User: The target is an Asp23/Gls24 family envelope stress response protein from Coriobacteriia.

Target sequence: MEEKLNVDGLTIAPGVVETILSLAISQIDGVAIIGAPRMSEGVISAFNKRHASQGIIVTAEEEKITVEVHVQVYYGFRLPEVAAQIRSTTADALKSQVGVDVAAVNVFIDAIQFME

Starting antibody Fv, with heavy (HC) and light (LC) chains each numbered sequentially: VH: QVQLQESGPGLVAPSQSLSITCTVSGFSLTSYIVNWVRQPPGKGLEWLGMIGDRGSTLYNSALKSRLSISKDNSKSQVFLKMNSLHTDDTARYYCARDGNLSLDYWGQGTTVTVSS VL: DIVLTQSPASLSASVGETVTITCRASGNLDSFLAWYQQKQGKSPQLLVYYASRLADGVPSRFSGSGSGTQYSLKINSLQPDDFGSYYCQHIVELPMTFGGGTKLEIK

The two are predicted to dock like this:
């Protein structure tokens, strides 16, 4: 059940967009973890390298791209600013690296943790 | 069953130090952040600080010079120490678990009166 | 620091009535706001987090709403057990701050 994204006449391999976004979002100050913490425990991490983009869901319906981003954030950062940075980084990465416009980026801050 | 319970000195003289112990059960201090909050008699709530799952601390900047928070994971205890007490430090002191975007479980609180 | 201003400071209502309590923030909270109930002599208890999500075990007659700087807690069909004080709280930055409270008394 591998789904390819076809937007503006381009076909994109499964997981490529999520990997691009994961790398870009992970660089934002205040972002601790993208997706579920169990991936970081390493029990099946070598087996699940393609799940490094867990916590990012990209859908293309009716010629609209929507992205859902699930993150954990560090205390000491302003949550609305971190969320705004995720939205803008996602939109910019999609435009510059994939060549598509995003209709919506929905950010979910699922937990707040300490840095260290 | 998640529980938190505070134990403190009751009556303390001005200029002395306050020590309060928060004993927790039903969760591990290695997995959750614990917050300290106080409530002066008949008044609202003031956040004091927190201690992270790995032992790092953050304090309300207004009180930082007088506060110290520590814990003993093996005893399931969190400690609050406040130096140089004033009469306006009279309050009910609570510990509360950080519940990912909220303080989801609170202790019953312990009243500390600062009086000469 | 973000200041949370609650209104009204107190109100009286009868069992069965519907009441609304408001919380205004001095800066954008982006829905990172919680509501707590404190019955006299007791500790606060979580009712709502993320502006509108009910905590486990909280009756559906409680509901939270709002966005930006304006938030509300609505209590439908008041029960005797609902009387007490209500506090809003934000977590958007440190220090976390609480509203001044709203005391809900039986009429």
């Amino acid at each position: 059940m591998e789904e390819k994204l076809n937007v503006d006449g381009l076909t994109i391999a499964p997981g490529v967009v999520e990997t691009i976004l994961s790398l870009a979002i992970s660089q934002i100050d205040g972002v601790a973890i993208i997706g579920a913490p169990r991936m970081s425990e390493g029990v099946i991490s070598a087996f699940n390298k393609r799940h490094a983009s867990q916590g990012i869901i990209v859908t293309a319906e009716e010629e609209k791209i929507t992205v859902e981003v699930h993150v954990q954030v560090y205390y000491g950062f302003r949550l609305p600013e971190v969320a705004a940075q995720i939205r803008s980084t996602t939109a910019d990465a999609l435009k510059s690296q994939v060549g598509v416009d995003v209709a919506a980026v929905n950010v979910f801050i699922d937990a707040i943790q300490f840095m260290e | 069953q998640v529980q938190l319970q505070e134990s403190g000195p009751g009556l303390v003289a001005p200029s002395q130090s306050l020590s309060i112990t928060c004993t927790v059960s039903g969760f591990s201090l290695t997995s959750y952040i614990v917050n300290w909050v106080r409530q002066p008699p008949g008044k609202g709530l003031e956040w004091l600080g927190m201690i992270g799952d790995r032992g790092s601390t953050l304090y309300n900047s207004a009180l930082k010079s007088r506060l110290s928070i520590s814990k003993d994971n093996s005893k399931s205890q969190v400690f609050l120490k406040m130096n140089s007490l004033h009469t306006d430090d009279t309050a009910r002191y609570y510990c509360a678990r950080d519940g990912n975007l909220s303080l989801d479980y609170w202790g019953q609180g312990t009243t500390v009166t600062v009086s000469s | 620091d973000i200041v949370l201003t609650q209104s009204p400071a107190s109100l009286s209502a009868s069992v069965g009535e519907t009441v609304t309590i408001t919380c205004r923030a001095s800066g954008n909270l982006d829905s990172f706001l919680a509501w707590y109930q404190q019955k006299q002599g007791k500790s606060p208890q979580l009712l709502v987090y993320y502006a509108s999500r009910l905590a486990d075990g909280v009756p559906s007659r409680f509901s939270g709403s709002g966005s930006g700087t304006q938030y509300s807690l609505k209590i439908n069909s008041l029960q005797p057990d609902d009387f007490g004080s209500y506090y809003c709280q934000h977590i958007v930055e440190l220090p976390m701050t609480f509203g001044g409270g709203t005391k809900l008394e039986i009429k």

Advisor: All structures and binding effects discussed here are computed predictions rather than measurements.

User: The first step puts arginine in place of HC Ile33, which rests against target Tyr75, Gln113 and Phe114. Does that sacrifice binding strength?

Advisor: Yes, a great deal of predicted strength is sacrificed. The variant has no reliable pose, so its contacts are unknown. A long, charged side chain probably fits poorly beside those two aromatic rings. The starting design remains the reference, on which each step builds.

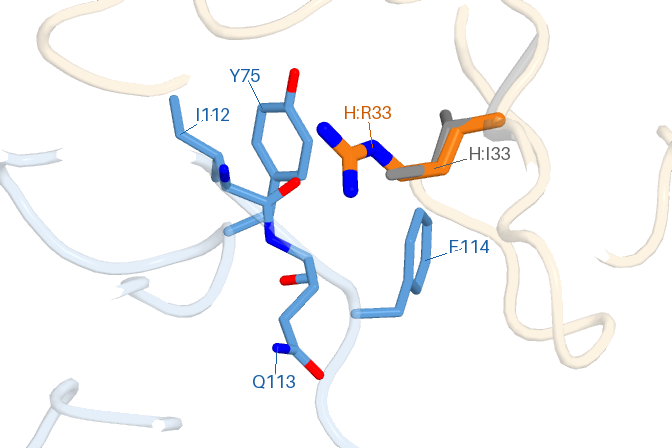
Arginine in place of HC Ile33, overlaid on the reference pose near target Tyr75, Gln113 and Phe114, with the old side chain gray, the new one orange and target residues blue. Throughout, dashed lines are the polar contacts of just the one model drawn; only those that persist from model to model count as bonds in the text.

User: LC Val92 lies against target Pro80 and forms a backbone-to-backbone hydrogen bond with target Leu79. Say whether phenylalanine in its place raises binding.

Advisor: It doesn't; it lowers predicted binding sharply, and valine stays. The complex cannot be modelled with confidence. Where two backbones come this close, a bulky ring may push them apart.

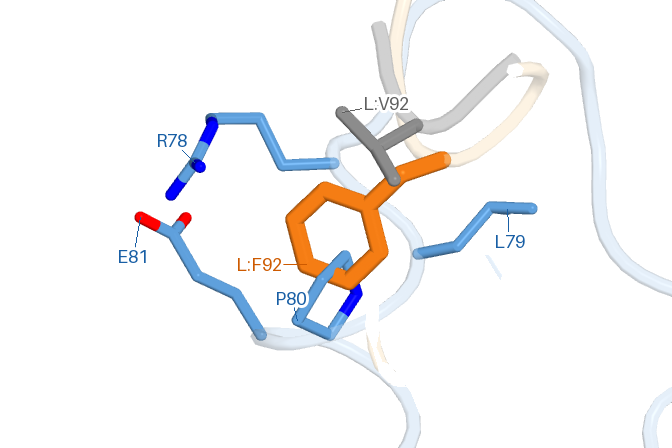
Phenylalanine in place of LC Val92, overlaid on the reference pose beside target Arg78, Leu79 and Pro80.

User: LC Leu29 grazes target Pro80, and LC Asp30 sits against it. Up, down, or flat: binding with phenylalanine in place of Leu29 and serine in place of Asp30?

Advisor: Far down in the prediction, so the reference stands. No dependable pose emerges. The larger ring could distort the first LC loop, or serine could give up a useful charge, but the two effects cannot be separated.

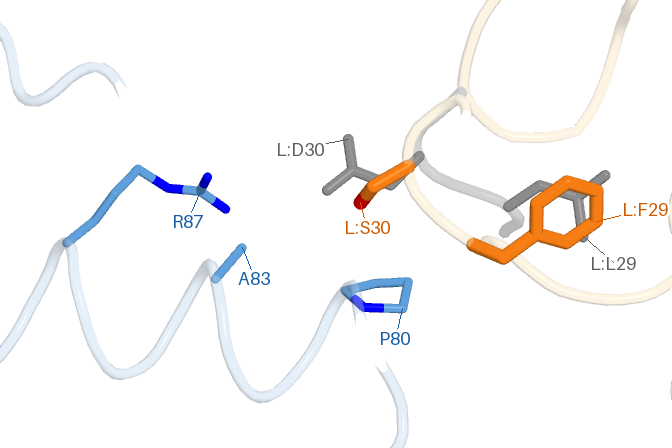
Phenylalanine in place of LC Leu29 and serine in place of LC Asp30, overlaid near target Pro80, Ala83 and Arg87.

User: Leucine in place of LC Met96, which touches target Tyr75: keep or toss, binding-wise?

Advisor: Either. Predicted binding is essentially unaffected, and the reference retains methionine. Leucine makes no consistent contact with the target, which suggests that this particular contact with Tyr75 contributes little.

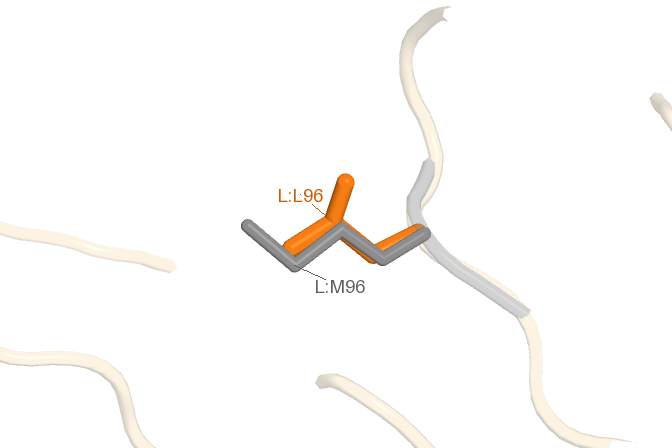
Leucine in place of LC Met96, with no target residue near enough to draw.

User: HC Asn100 brushes target Asp110 and Ala111, while LC Ile91 leans on target Ile112. With valine in place of Asn100 and tryptophan in place of Ile91, would the binder hold on more firmly?

Advisor: Yes, more firmly, as modelled, and both mutations enter the reference. HC Val100 settles against target Val43 and Asp110, and LC Trp91 keeps the Ile112 contact. Elsewhere, HC Leu101 gains target Leu79 and Ile109, and target Tyr75 trades its contact with HC Ile33 for one with HC Leu58. Better nonpolar packing around the third HC loop is a plausible reason, though neither mutation can take the credit alone.

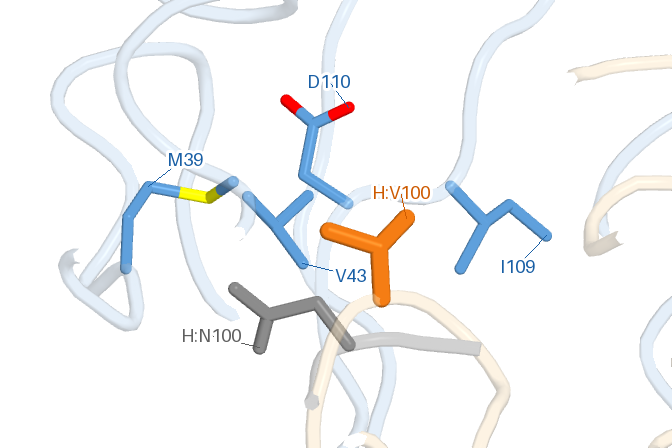
Valine in place of HC Asn100, among target Met39, Val43, Ile109 and Asp110.

User: Next come tryptophan in place of HC Thr57, leucine in place of HC Val100 and aspartate in place of LC Glu93. Thr57 skims target Phe114, Val100 meets target Val43 and Asp110, and Glu93 lies along target Arg78 in a salt bridge. Does this set sacrifice binding strength?

Advisor: Yes, the computed loss is large, and none is carried forward. The binder's placement becomes uncertain. The shorter aspartate might miss Arg78, or either larger side chain might crowd the interface.

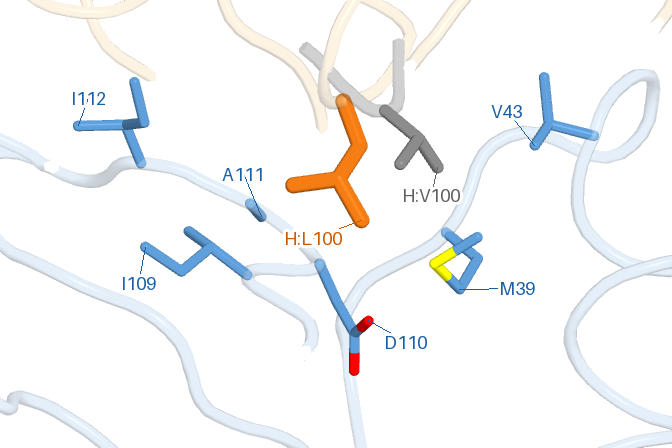
Leucine in place of HC Val100, overlaid on the reference pose near target Val43, Asp110 and Ala111.

User: HC Asp53 forms a salt bridge with target Arg38, HC Arg97 hydrogen-bonds to target Ser40, and LC Leu94 rests on target Tyr75. Say whether serine in place of Asp53, proline in place of Arg97 and glutamine in place of Leu94 together raise binding.

Advisor: They don't; expected binding falls steeply, and the reference is unchanged. There is no trustworthy pose to inspect. The set removes two charges, constrains a loop backbone and makes a nonpolar contact polar, and any of these could be responsible.

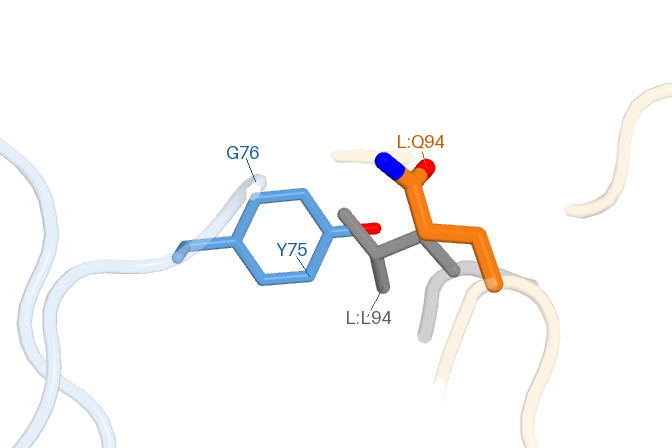
Glutamine in place of LC Leu94, beside target Tyr75 and Gly76.

User: HC Arg54 lies against target Glu116. Up, down, or flat: binding with lysine in its place?

Advisor: Flat, by prediction, so the reference keeps arginine. Lysine preserves the positive charge but finds no stable partner on the target. The arginine's contact with Glu116 therefore seems dispensable.

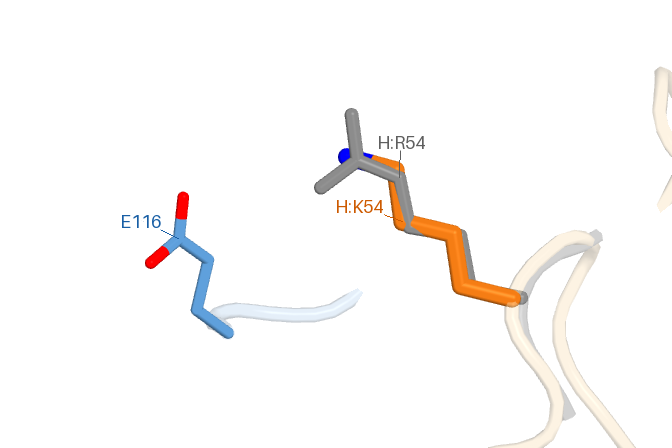
Lysine in place of HC Arg54, shown with target Glu116.

User: Glutamate in place of HC Asp98, which hydrogen-bonds to target Tyr75: keep or toss?

Advisor: Keep; predicted binding improves, and this becomes the reference. Glu98 bonds to the same tyrosine, so the contacts alone don't explain the gain. Its extra methylene may let the carboxylate meet Tyr75 at a more comfortable distance or angle.

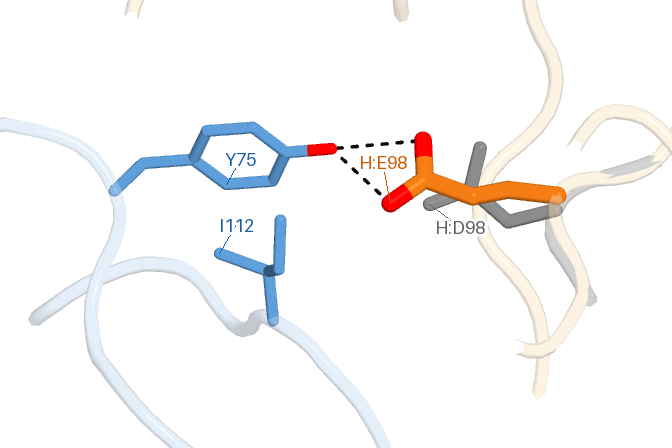
Glutamate in place of HC Asp98, near target Tyr75 and Ile112.

User: Consider glutamine in place of HC Ser31, lysine in place of HC Arg54 and leucine in place of LC Met96. Ser31 has no regular target contact, Arg54 touches target Glu116, and Met96 touches target Tyr75. Would the binder hold on more firmly with all three?

Advisor: Yes, it is expected to hold more firmly, and all three join the reference. HC Gln31 just reaches target Met39, HC Lys54 and LC Leu96 make no lasting contact, and LC Trp91 eases away from target Ile112. These contacts don't account for the improvement. The lysine and leucine are each neutral on earlier references, but glutamine is not tested alone, so the gain belongs to the combination.

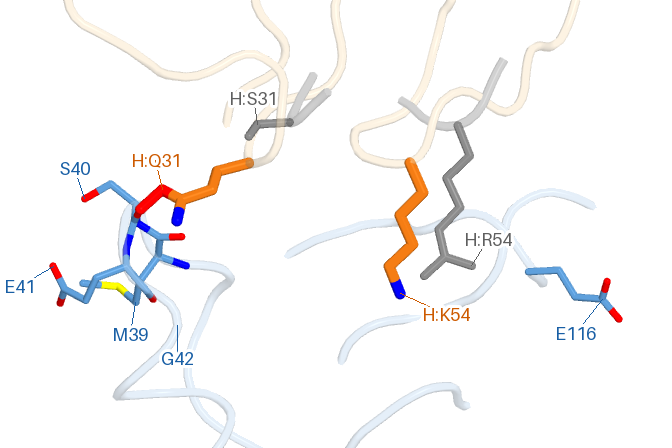
Glutamine in place of HC Ser31 and lysine in place of HC Arg54, with target Met39, Ser40 and Glu116.

User: HC Asp53 now only grazes target Arg38, and HC Glu98 hydrogen-bonds to target Tyr75. Does tyrosine in place of each sacrifice binding strength?

Advisor: Yes, modelled strength drops heavily, so both acidic residues stay. The variant settles into no convincing pose. Losing the carboxylate that meets Tyr75 is one possible cause, and having to accommodate two large rings is another.

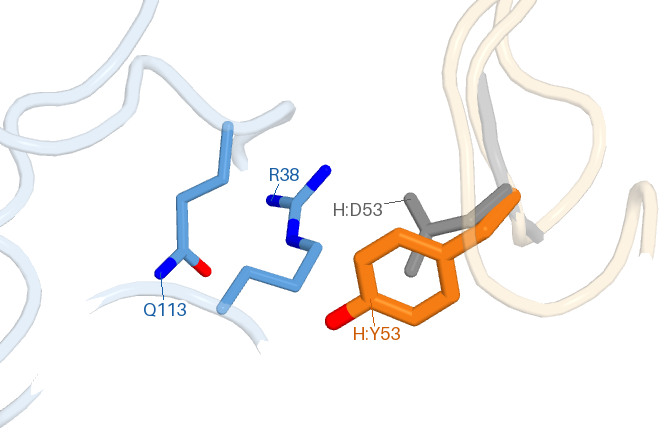
Tyrosine in place of HC Asp53, overlaid on the reference pose near target Arg38 and Gln113.

User: In this reference, HC Ile33 sits against target Phe114. Say whether leucine in its place raises binding.

Advisor: It doesn't; it lowers predicted binding, and isoleucine stays. Leucine touches both Phe114 and Tyr75 on the target, so lost contact is not the explanation. Since arginine also does poorly here, the site may prefer isoleucine's particular shape, branched close to the backbone.

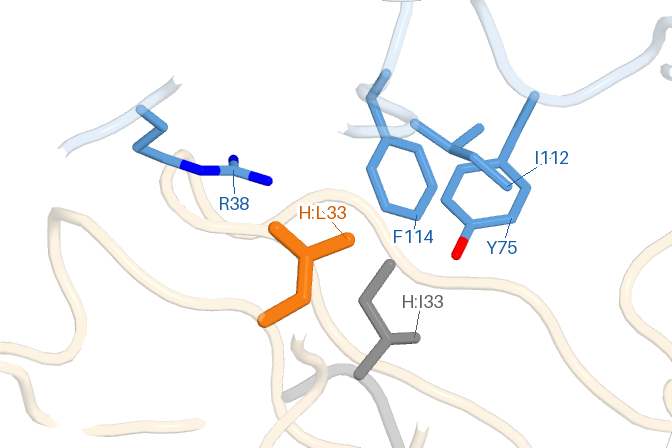
Leucine in place of HC Ile33, among target Arg38, Tyr75, Ile112 and Phe114.

User: HC Gln31 brushes target Met39, and LC Trp91 lightly touches target Tyr75, Leu79 and Ile112. Up, down, or flat: binding with serine in place of Gln31 and methionine in place of Trp91?

Advisor: Down, as computed, and the reference holds. HC Ser31 skims target Arg38, while LC Met91 makes the same faint contacts as tryptophan. LC Phe32 exchanges target Pro80 for Ala83, and LC Val92 adds packing against target Leu79. Tryptophan's bulk may help position the neighbouring LC residues, but the loss of glutamine could matter too.

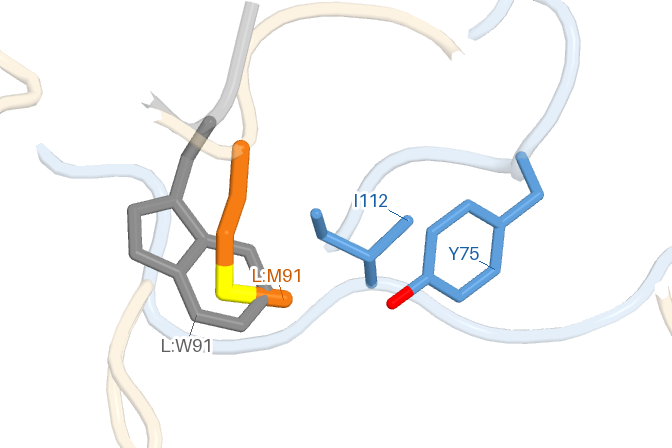
Methionine in place of LC Trp91, near target Tyr75 and Ile112.

User: Take tryptophan in place of HC Ile33, valine in place of LC Trp91 and glutamine in place of LC Val92. Ile33 meets target Phe114, Trp91 has those same light contacts, and Val92 rests on target Pro80 with its backbone bonded to target Leu79. Keep or toss?

Advisor: Toss; predicted binding worsens greatly, with no credible pose to give new contacts. Crowding is a reasonable guess, since larger replacements for HC Ile33 and LC Val92 also fare badly on their own, but this step isolates no single cause.

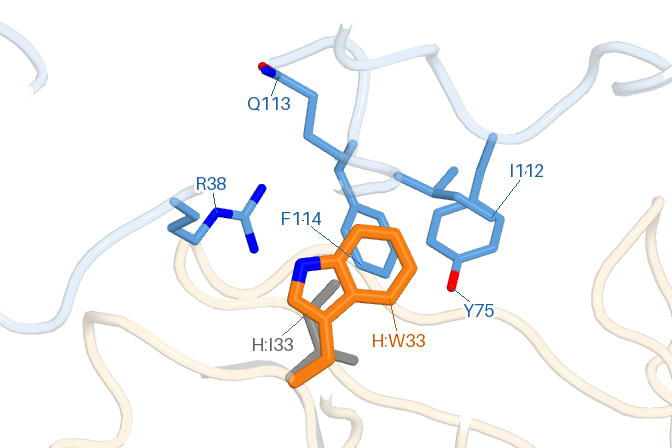
Tryptophan in place of HC Ile33, overlaid on the reference pose near target Tyr75, Gln113 and Phe114.

User: HC Gly52 just reaches target Phe114, and HC Val100 presses against target Asp110. With serine in place of Gly52 and leucine in place of Val100, would the binder hold on more firmly?

Advisor: No, far less firmly according to the prediction, so neither is adopted. HC Ser52 lies against Phe114 and hydrogen-bonds to target Glu116. However, HC Leu100 only grazes Asp110, and HC Leu101 loses target Leu79. Looser packing of the third HC loop may outweigh serine's new contacts. Both variants containing Leu100 do badly, although each carries other mutations.

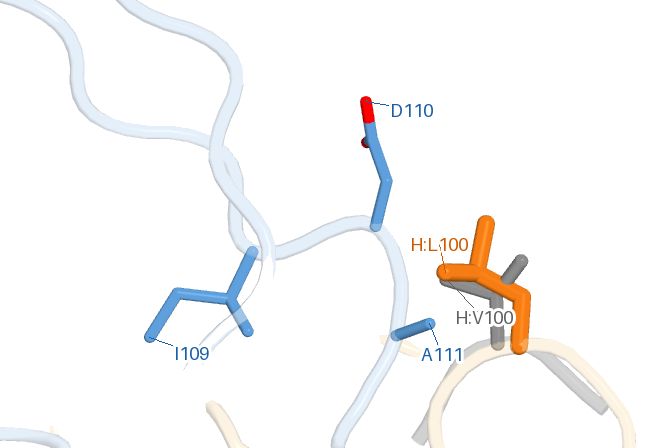
Leucine in place of HC Val100, beside target Ile109, Asp110 and Ala111.

User: Which design comes out best overall?

Advisor: The reference from the tenth step, whose predicted binding is far better than the starting design's and whose interface is modelled with confidence. It carries HC Gln31, Lys54, Glu98 and Val100, with LC Trp91 and Leu96.

Its sequence: VH: QVQLQESGPGLVAPSQSLSITCTVSGFSLTQYIVNWVRQPPGKGLEWLGMIGDKGSTLYNSALKSRLSISKDNSKSQVFLKMNSLHTDDTARYYCAREGVLSLDYWGQGTTVTVSS VL: DIVLTQSPASLSASVGETVTITCRASGNLDSFLAWYQQKQGKSPQLLVYYASRLADGVPSRFSGSGSGTQYSLKINSLQPDDFGSYYCQHWVELPLTFGGGTKLEIK

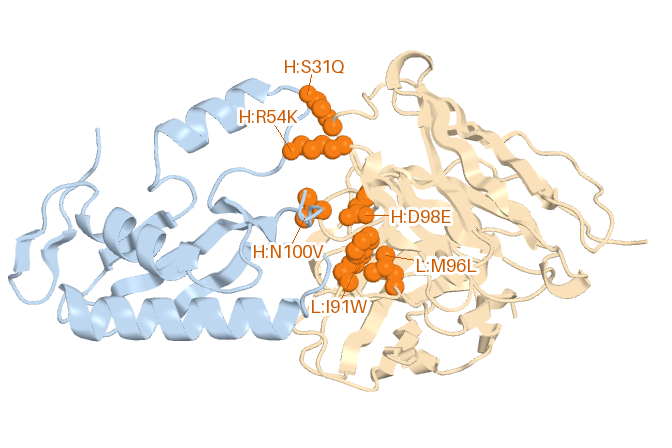
The whole final complex, with the target pale blue, the binder pale orange and side chains that differ from the start as orange spheres.

User: What does this target want from a binder?

Advisor: The predictions favor closely fitted nonpolar side chains over two target patches. HC Ile33, Met50 and Leu58 and LC Leu94 cover the aromatic patch formed by Tyr75 and Phe114, helped by HC Ser56. HC Leu101 and LC Phe32 and Val92 cover the patch formed by Leu79, Pro80, Ile109 and Ile112. Valine at HC 100, against target Asp110, is favored in combination with tryptophan at LC 91.

Around that packing, they favor acidic side chains with suitable reach, notably glutamate over aspartate at HC 98 for target Tyr75. The best design also pairs LC Glu93 with target Arg78 and LC Asp30 with target Arg87. The backbone of LC Val92 hydrogen-bonds to that of target Leu79, LC Tyr50 bonds to the backbone of target Ile109, and LC Arg53 rests on target Phe108.

HC 54 and LC 96 tolerate conservative mutations. The predictions argue against replacing HC Ile33, even with leucine, and against an aromatic ring at LC 92. Less certainly, because those mutations come in groups, they discourage lengthening HC Val100 and removing or shortening the acidic contacts. Fit appears to matter most, since a variant can gain contacts and still lose predicted binding.